A binder for GrpE from an unclassified member of the Euryarchaeota faced a problem of mixed chemistry. The site offered nonpolar strand residues, a loop bearing prolines and aspartates, and a stretch of helix, with charged groups interspersed. Covering its hydrocarbon meant also accommodating neighbours that need water or a polar partner.

Target sequence: MIEGKFRPINVKGEDEGVQDDPLEQEQDLEGRVKDLENELQYAKAEIANVGQRAARDRTESLRYGGSSLARRIIPIFDLLEKAVEVSDSDGANGSIIEGVKLTLENLRMSFEAEGISEIEALGKVFDPTCMEAIATIPCPDDKEPGSVVEVIESGYRMHERILRASRVVVAEGDP

Starting 76-residue minibinder: QNYFLFSSSDSKRFLEFLRERIKEAIEYLAQGNSDEEEFVEEMLEKARKEFPDLNEEQEEEFVRIMRRIFRFLKNQ

Computed backbone of the complex, before any changes:
Amino acid sequence: MIEGKFRPINVKGEDEGVQDDPLEQEQDLEGRVKDLENELQYAKAEIANVGQRAARDRTESLRYGGSSLARRIIPIFDLLEKAVEVSDSDGANGSIIEGVKLTLENLRMSFEAEGISEIEALGKVFDPTCMEAIATIPCPDDKEPGSVVEVIESGYRMHERILRASRVVVAEGDP
Amino acid sequence: QNYFLFSSSDSKRFLEFLRERIKEAIEYLAQGNSDEEEFVEEMLEKARKEFPDLNEEQEEEFVRIMRRIFRFLKNQ
Repeated sequence: MIEGKFRPINVKGEDEGVQDDPLEQEQDLEGRVKDLENELQYAKAEIANVGQRAARDRTESLRYGGSSLARRIIPIFDLLEKAVEVSDSDGANGSIIEGVKLTLENLRMSFEAEGISEIEALGKVFDPTCMEAIATIPCPDDKEPGSVVEVIESGYRMHERILRASRVVVAEGDP
Repeated sequence: QNYFLFSSSDSKRFLEFLRERIKEAIEYLAQGNSDEEEFVEEMLEKARKEFPDLNEEQEEEFVRIMRRIFRFLKNQ
């Protein structure tokens, strides 16, 4: 006969024999401990992976954080250089032009402080990873075939990243 | 076939000539001008004076080079 319709708060009535078996209860707990240890090890690996990714992302953000601004300023720098070039041809307003030249040098120094530098293209072998050929001309006798003979627009890099390719004129032929 | 195969001395003169035309393109655009056909025609007349032996193919190639450079400079 099932005893009364109400039992103490113990909800393990029919499983009491299993719960009272010390050997089986110990084996269940050891299995749960192993499972929790495996889960903990997996969680530690996930934390390490997230931490490594966050560190890489932070380093890259710090290293290249100014690249968007630099890409916008470089065309302005070019316009100033062209204005100086035209004004030197006219020979007018010498003190103003010298002031602009000094400003351009200070801008160049500021770029360099941020790891931004002009790609050295003139006289080098054409390199399509950092240069774009606008035109090809017959190779002059004092130049190497396939080399850059004129730079139309200077290219810039920030550390290892190309901000803008150089636009160049190339001597015909293979180096 | 390379249409610009000059003698060694002509190739050097052509590079120097081209450099001056690029400066003129920059100045032409800086003055507020933008007429590509007018600019290219003037450059071609200068090329004919500097290199009187240019054939039609060489003239066409020079015009293509000048158009590409002008369009690039204009769109900066």

All structures and binding outcomes described here were predicted by computation, and none was measured.

In the starting model, binder helix 1 laid F14 and L15 against target I137 and reached target K82 through I26. Helix 3 placed I65, R68 and F72 around target I134 and A135. Each mutant was made from, and compared with, the baseline, meaning the best design up to that point.

R19K/E27R left predicted affinity about level. In helix 1, R19 had formed a salt bridge with target E150 and a hydrogen bond to the backbone of target V149. Lysine stayed against E150 but lost both, along with an unfavourable approach to target K143. R27 pressed more closely on target V86 than glutamate had and paired with target D90. Gains and losses may have cancelled, and neither edit was kept.

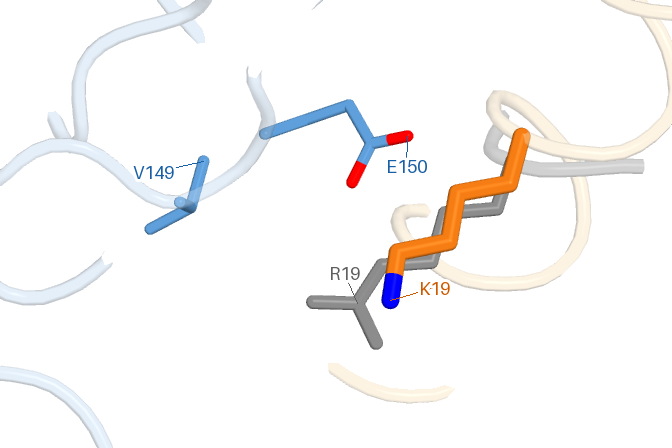
R19K beside target V149 and E150, with the old side chain gray, the new one orange and target residues blue. Here and below, any dashes link polar atoms that lie close in one sampled model; some don't hold up in repeat predictions, and the text doesn't count them.

With N2S/S11A, the modelled interface improved. Serine at position 11 of helix 1 had rested on target P138, whereas alanine met both P138 and P140. A methyl group suits nonpolar proline rings, and alanine also favours a helix. Loop position 2 made no lasting contact in either form, so S11A was the likelier contributor, although it was not tested alone. Both edits entered the baseline.

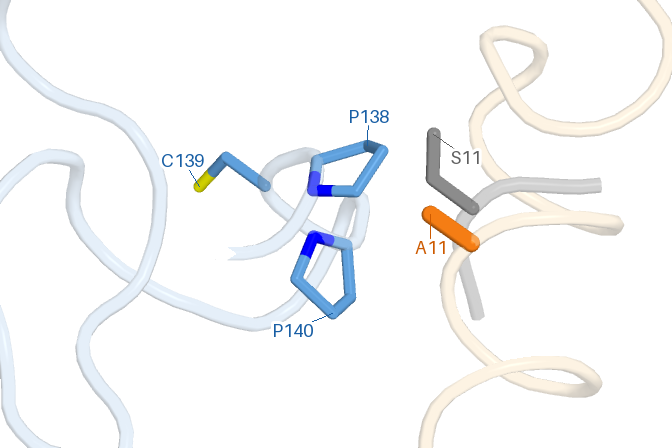
S11A shown with target P138, C139 and P140.

S8G/E61A made a better predicted binder and was carried forward. S8 in helix 1 had touched and hydrogen-bonded to target D141, while glycine bonded to it backbone to backbone. Removing the side chain may have let the main chains approach more comfortably. Position 61 in helix 3 stayed clear of the target, though an indirect contribution from alanine could not be excluded.

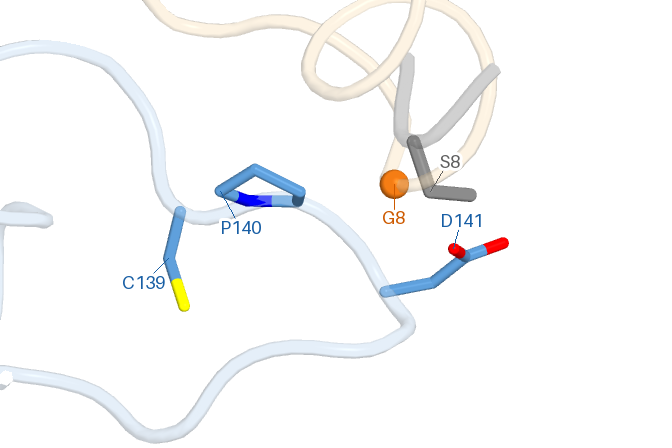
S8G next to target C139, P140 and D141.

R68F/L73Q was predicted to destabilize the complex severely and was discarded. The mutant could not be placed reliably on the target. In the baseline's helix 3, R68 had lain against target I134 and hydrogen-bonded to its backbone, and L73 had covered target I152. A phenyl ring cannot donate that bond, and glutamine brings a polar amide to a nonpolar patch, so either edit could have been responsible.

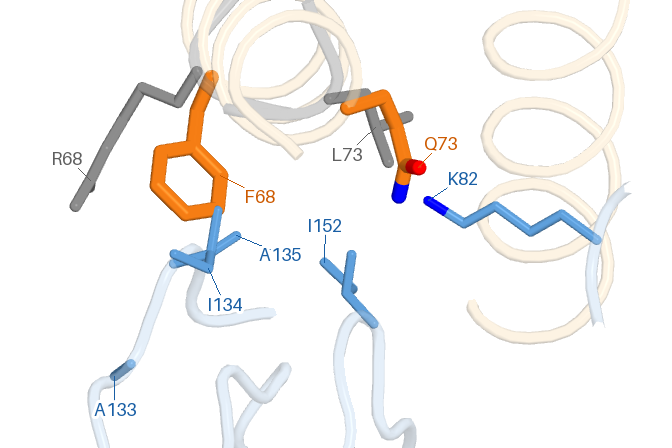
R68F/L73Q laid onto the earlier design's pose, with target K82, I134, A135 and I152.

Predicted affinity rose with F4L, which joined the baseline. Both side chains leaned on target P138 from the binder's N-terminal loop, so the contacts alone did not explain the gain. The smaller, more flexible leucine may simply have fitted the proline better.

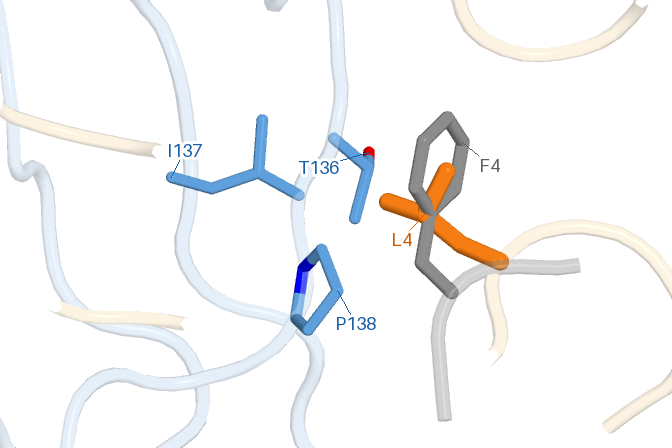
F4L alongside target T136, I137 and P138.

On introducing L4Y/A11S/A61Q, the modelled interface deteriorated sharply, and the baseline was retained. Tyrosine lost leucine's hold on target P138, and serine only grazed the target loop where alanine had sat against P138 and P140. Position 61 remained out of contact, while binder I65 came away from target A135. The pattern suggested that added hydroxyl groups and altered shape loosened the fit around the prolines, without singling out one edit.

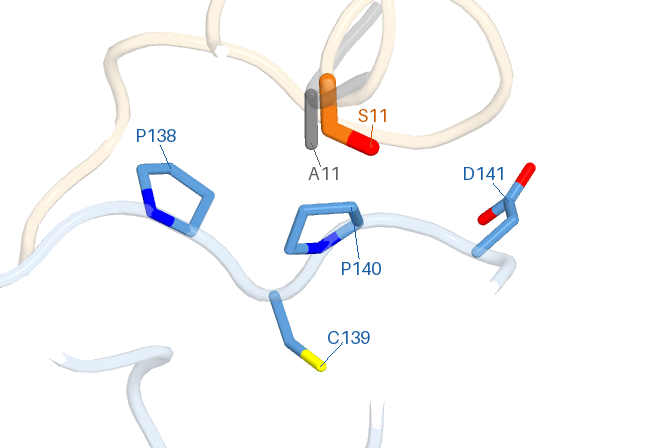
A11S with the target loop from P138 to D141.

Y3F/F14Q gave a far poorer predicted binder, with no dependable binding geometry, and was dropped. Loop residue Y3 had lacked a stable target contact, whereas F14 in helix 1 had covered target I137. Exchanging that aromatic surface for an amide was the more obvious liability, though Y3F may also have mattered.

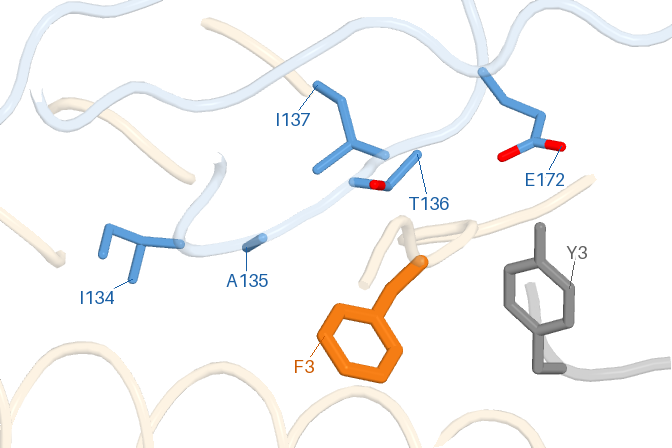
Y3F laid onto the earlier design's pose, near target I134, A135, T136 and I137.

With R19V/I65F, predicted affinity fell steeply, and neither edit survived. The binder's placement became uncertain, leaving only the old contacts to interpret. Valine could not reproduce the polar bonds from R19 to target V149 and E150. In helix 3, phenylalanine may have been too bulky for the spot where I65 had met target A135.

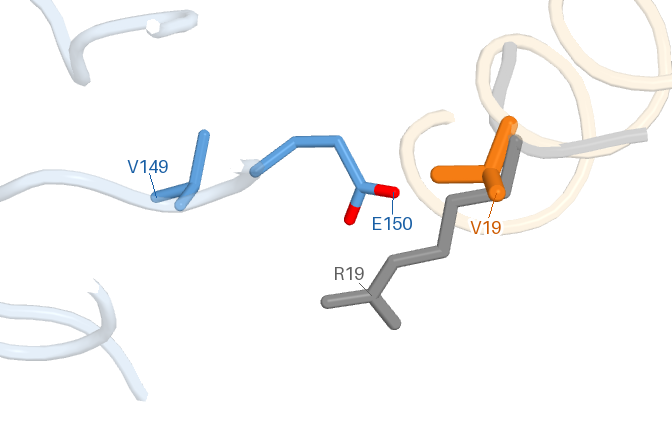
R19V laid onto the earlier design's pose, with target V149 and E150.

L4I/I69V made the modelled interaction much weaker and was rejected. No trustworthy arrangement of the complex emerged, although both edits preserved nonpolar character. Isoleucine moved the branch point of the side chain that had met target P138, and valine shortened the helix 3 residue that had reached target I152. Shape and reach therefore seemed important at one or both positions.

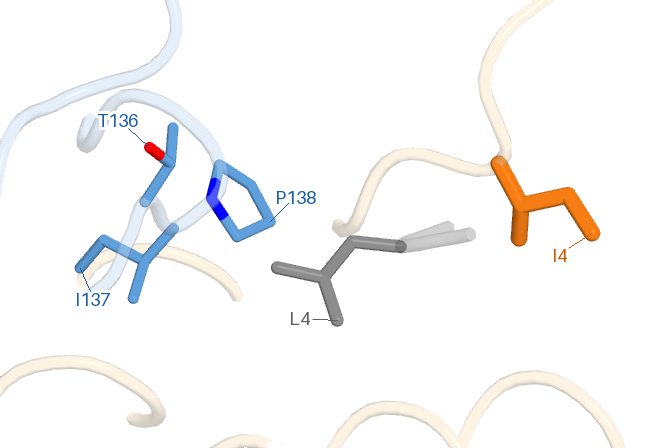
L4I laid onto the earlier design's pose, beside target T136, I137 and P138.

The L15Y/F72R mutant was a much poorer predicted binder and was set aside, its orientation on the target unresolved. L15 in helix 1 had nestled among target I137, P140 and V149, where a larger, hydroxyl-bearing ring might not fit. F72 in helix 3 had spanned target I134, I152, E153 and R167. Arginine there would put a charge beside two isoleucines and another arginine, a cost that E153 might not repay.

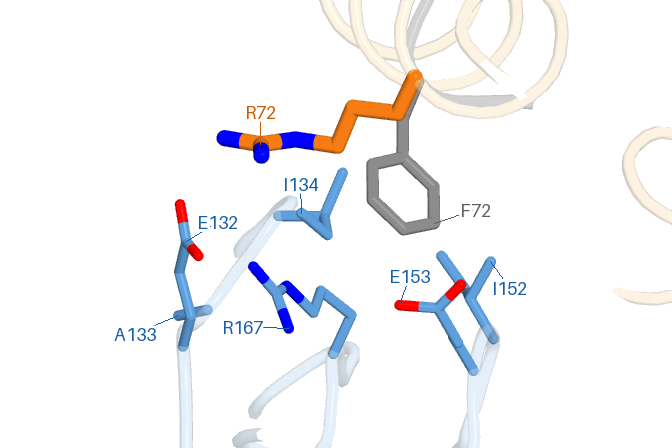
F72R laid onto the earlier design's pose, among target I134, I152, E153 and R167.

I22V alone was predicted to destabilize the complex greatly, so isoleucine stayed. The mutant had no well-defined bound position, yet in the baseline this helix 1 residue had only brushed target E150. So light a contact did not account for the result. I22 had met target I152 in the starting model, and its extra carbon may have supported packing near that residue or within the binder.

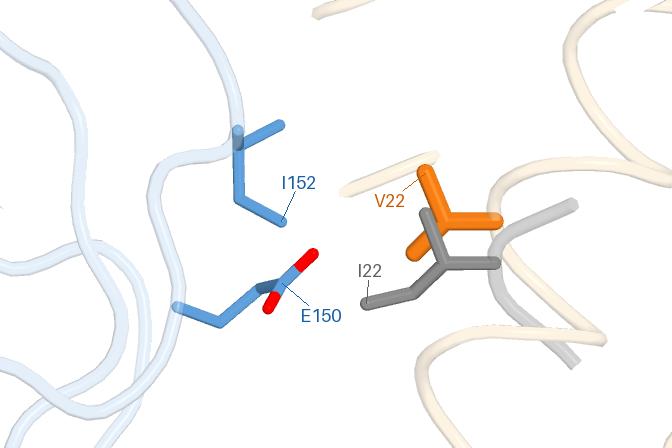
I22V shown with target E150 and I152.

S9K lowered predicted affinity by a large margin and was not adopted. Serine and lysine alike made only glancing contact with target D141 from helix 1, leaving the loss unexplained. Placing a positive charge near the aspartate did not produce a salt bridge.

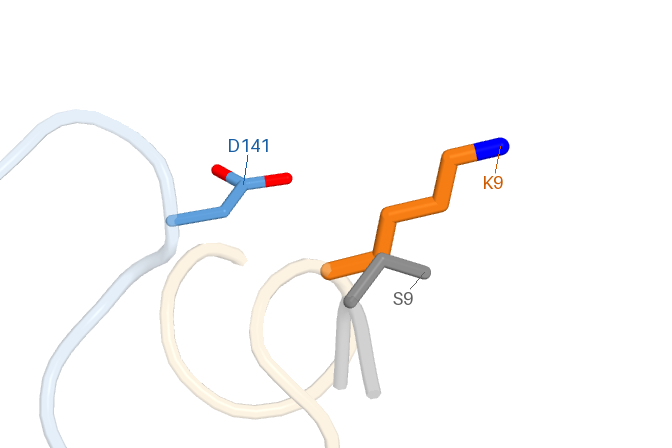
S9K near target D141.

The modelled interaction got stronger with E27R/K46Y/F72V, which became the baseline. E27 had skimmed target V86 and S89, whereas arginine lay along V86 and formed a salt bridge with target D90. V72 kept the target neighbours of the larger phenylalanine, and position 46 in helix 2 remained off the interface.

Elsewhere, binder I22 settled against target E150 and I152, and binder K23 reached target V86. Binder R19 lost its packing against target E150 but kept the salt bridge, and binder Q76 gave up hydrogen bonds to target K82 and E153. A smaller residue at 72 may have let the helices reseat. Since E27R had earlier brought no net gain alongside R19K, and no edit was isolated, the credit belonged to the combination.

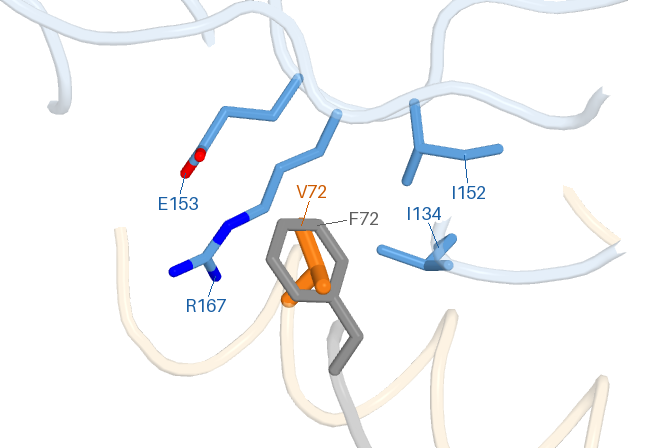
F72V among target I134, I152, E153 and R167.

V72I made no appreciable difference to predicted affinity, and valine was retained. Isoleucine touched the same target residues, while binder L18 gained contact with target V169 and binder R68 with target I134. The position apparently accepted either branched aliphatic side chain, and the added contacts brought no evident benefit.

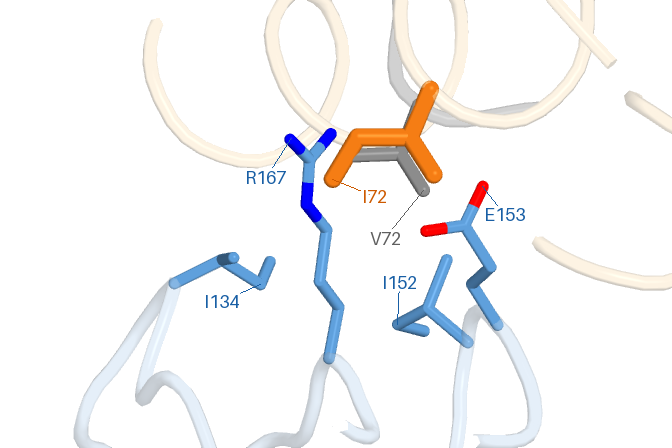
V72I with target I134, I152, E153 and R167.

After Q1S/S9K/N55T, the modelled interaction was about as strong as before, and the baseline stood. In the binder's loops, position 1 lost a faint contact with target T136, and position 55 made none in either form. K9 merely brushed target D141, where S9 had made a backbone hydrogen bond. The contrast with S9K alone suggested that its cost depended on the surrounding sequence, though the contacts did not show how.

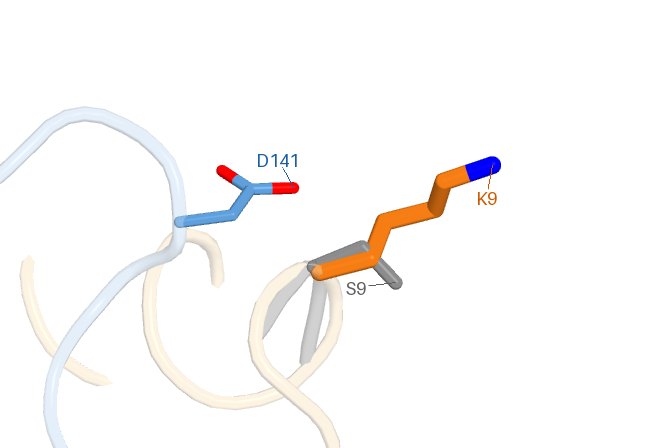
S9K beside target D141.

The best design overall carried N2S/F4L/S8G/S11A/E27R/K46Y/E61A/F72V. It was a far better predicted binder than the starting design, and its interface was modelled with confidence.

Final sequence: QSYLLFSGSDAKRFLEFLRERIKEAIRYLAQGNSDEEEFVEEMLEYARKEFPDLNEEQEEAFVRIMRRIFRVLKNQ

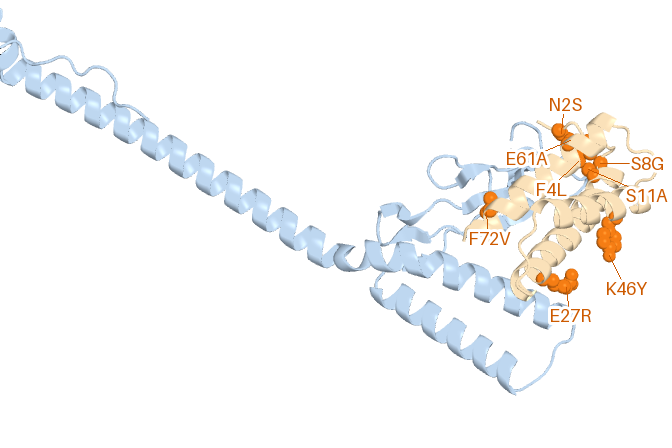
The whole final complex, with the target pale blue, the binder pale orange and side chains that differ from the start as orange spheres.

At the target's proline-bearing loop, the predictions favoured a close, compact fit: binder L4 on P138, binder A11 against P138 and P140, and binder G8 bonded to the backbone of D141. Over the target's strands, they favoured nonpolar binder side chains of well-matched size, with F14 and L15 on I137, I65 on A135, and I22, I69 and L73 around I152. Valine and isoleucine served about equally at binder position 72. Around this nonpolar centre, the preferred design used arginines for polar bonds, joining R19 to target V149 and E150, R27 to target D90, and R68 to the backbone of target I134.

The clearest predicted liability was shortening binder I22, while lysine at position 9 was at best neutral. Combined edits also argued, less specifically, against putting polar groups on the nonpolar contacts, enlarging L15 or I65, reshaping L4 or trimming I69, and replacing R19 or R68 with hydrocarbon side chains.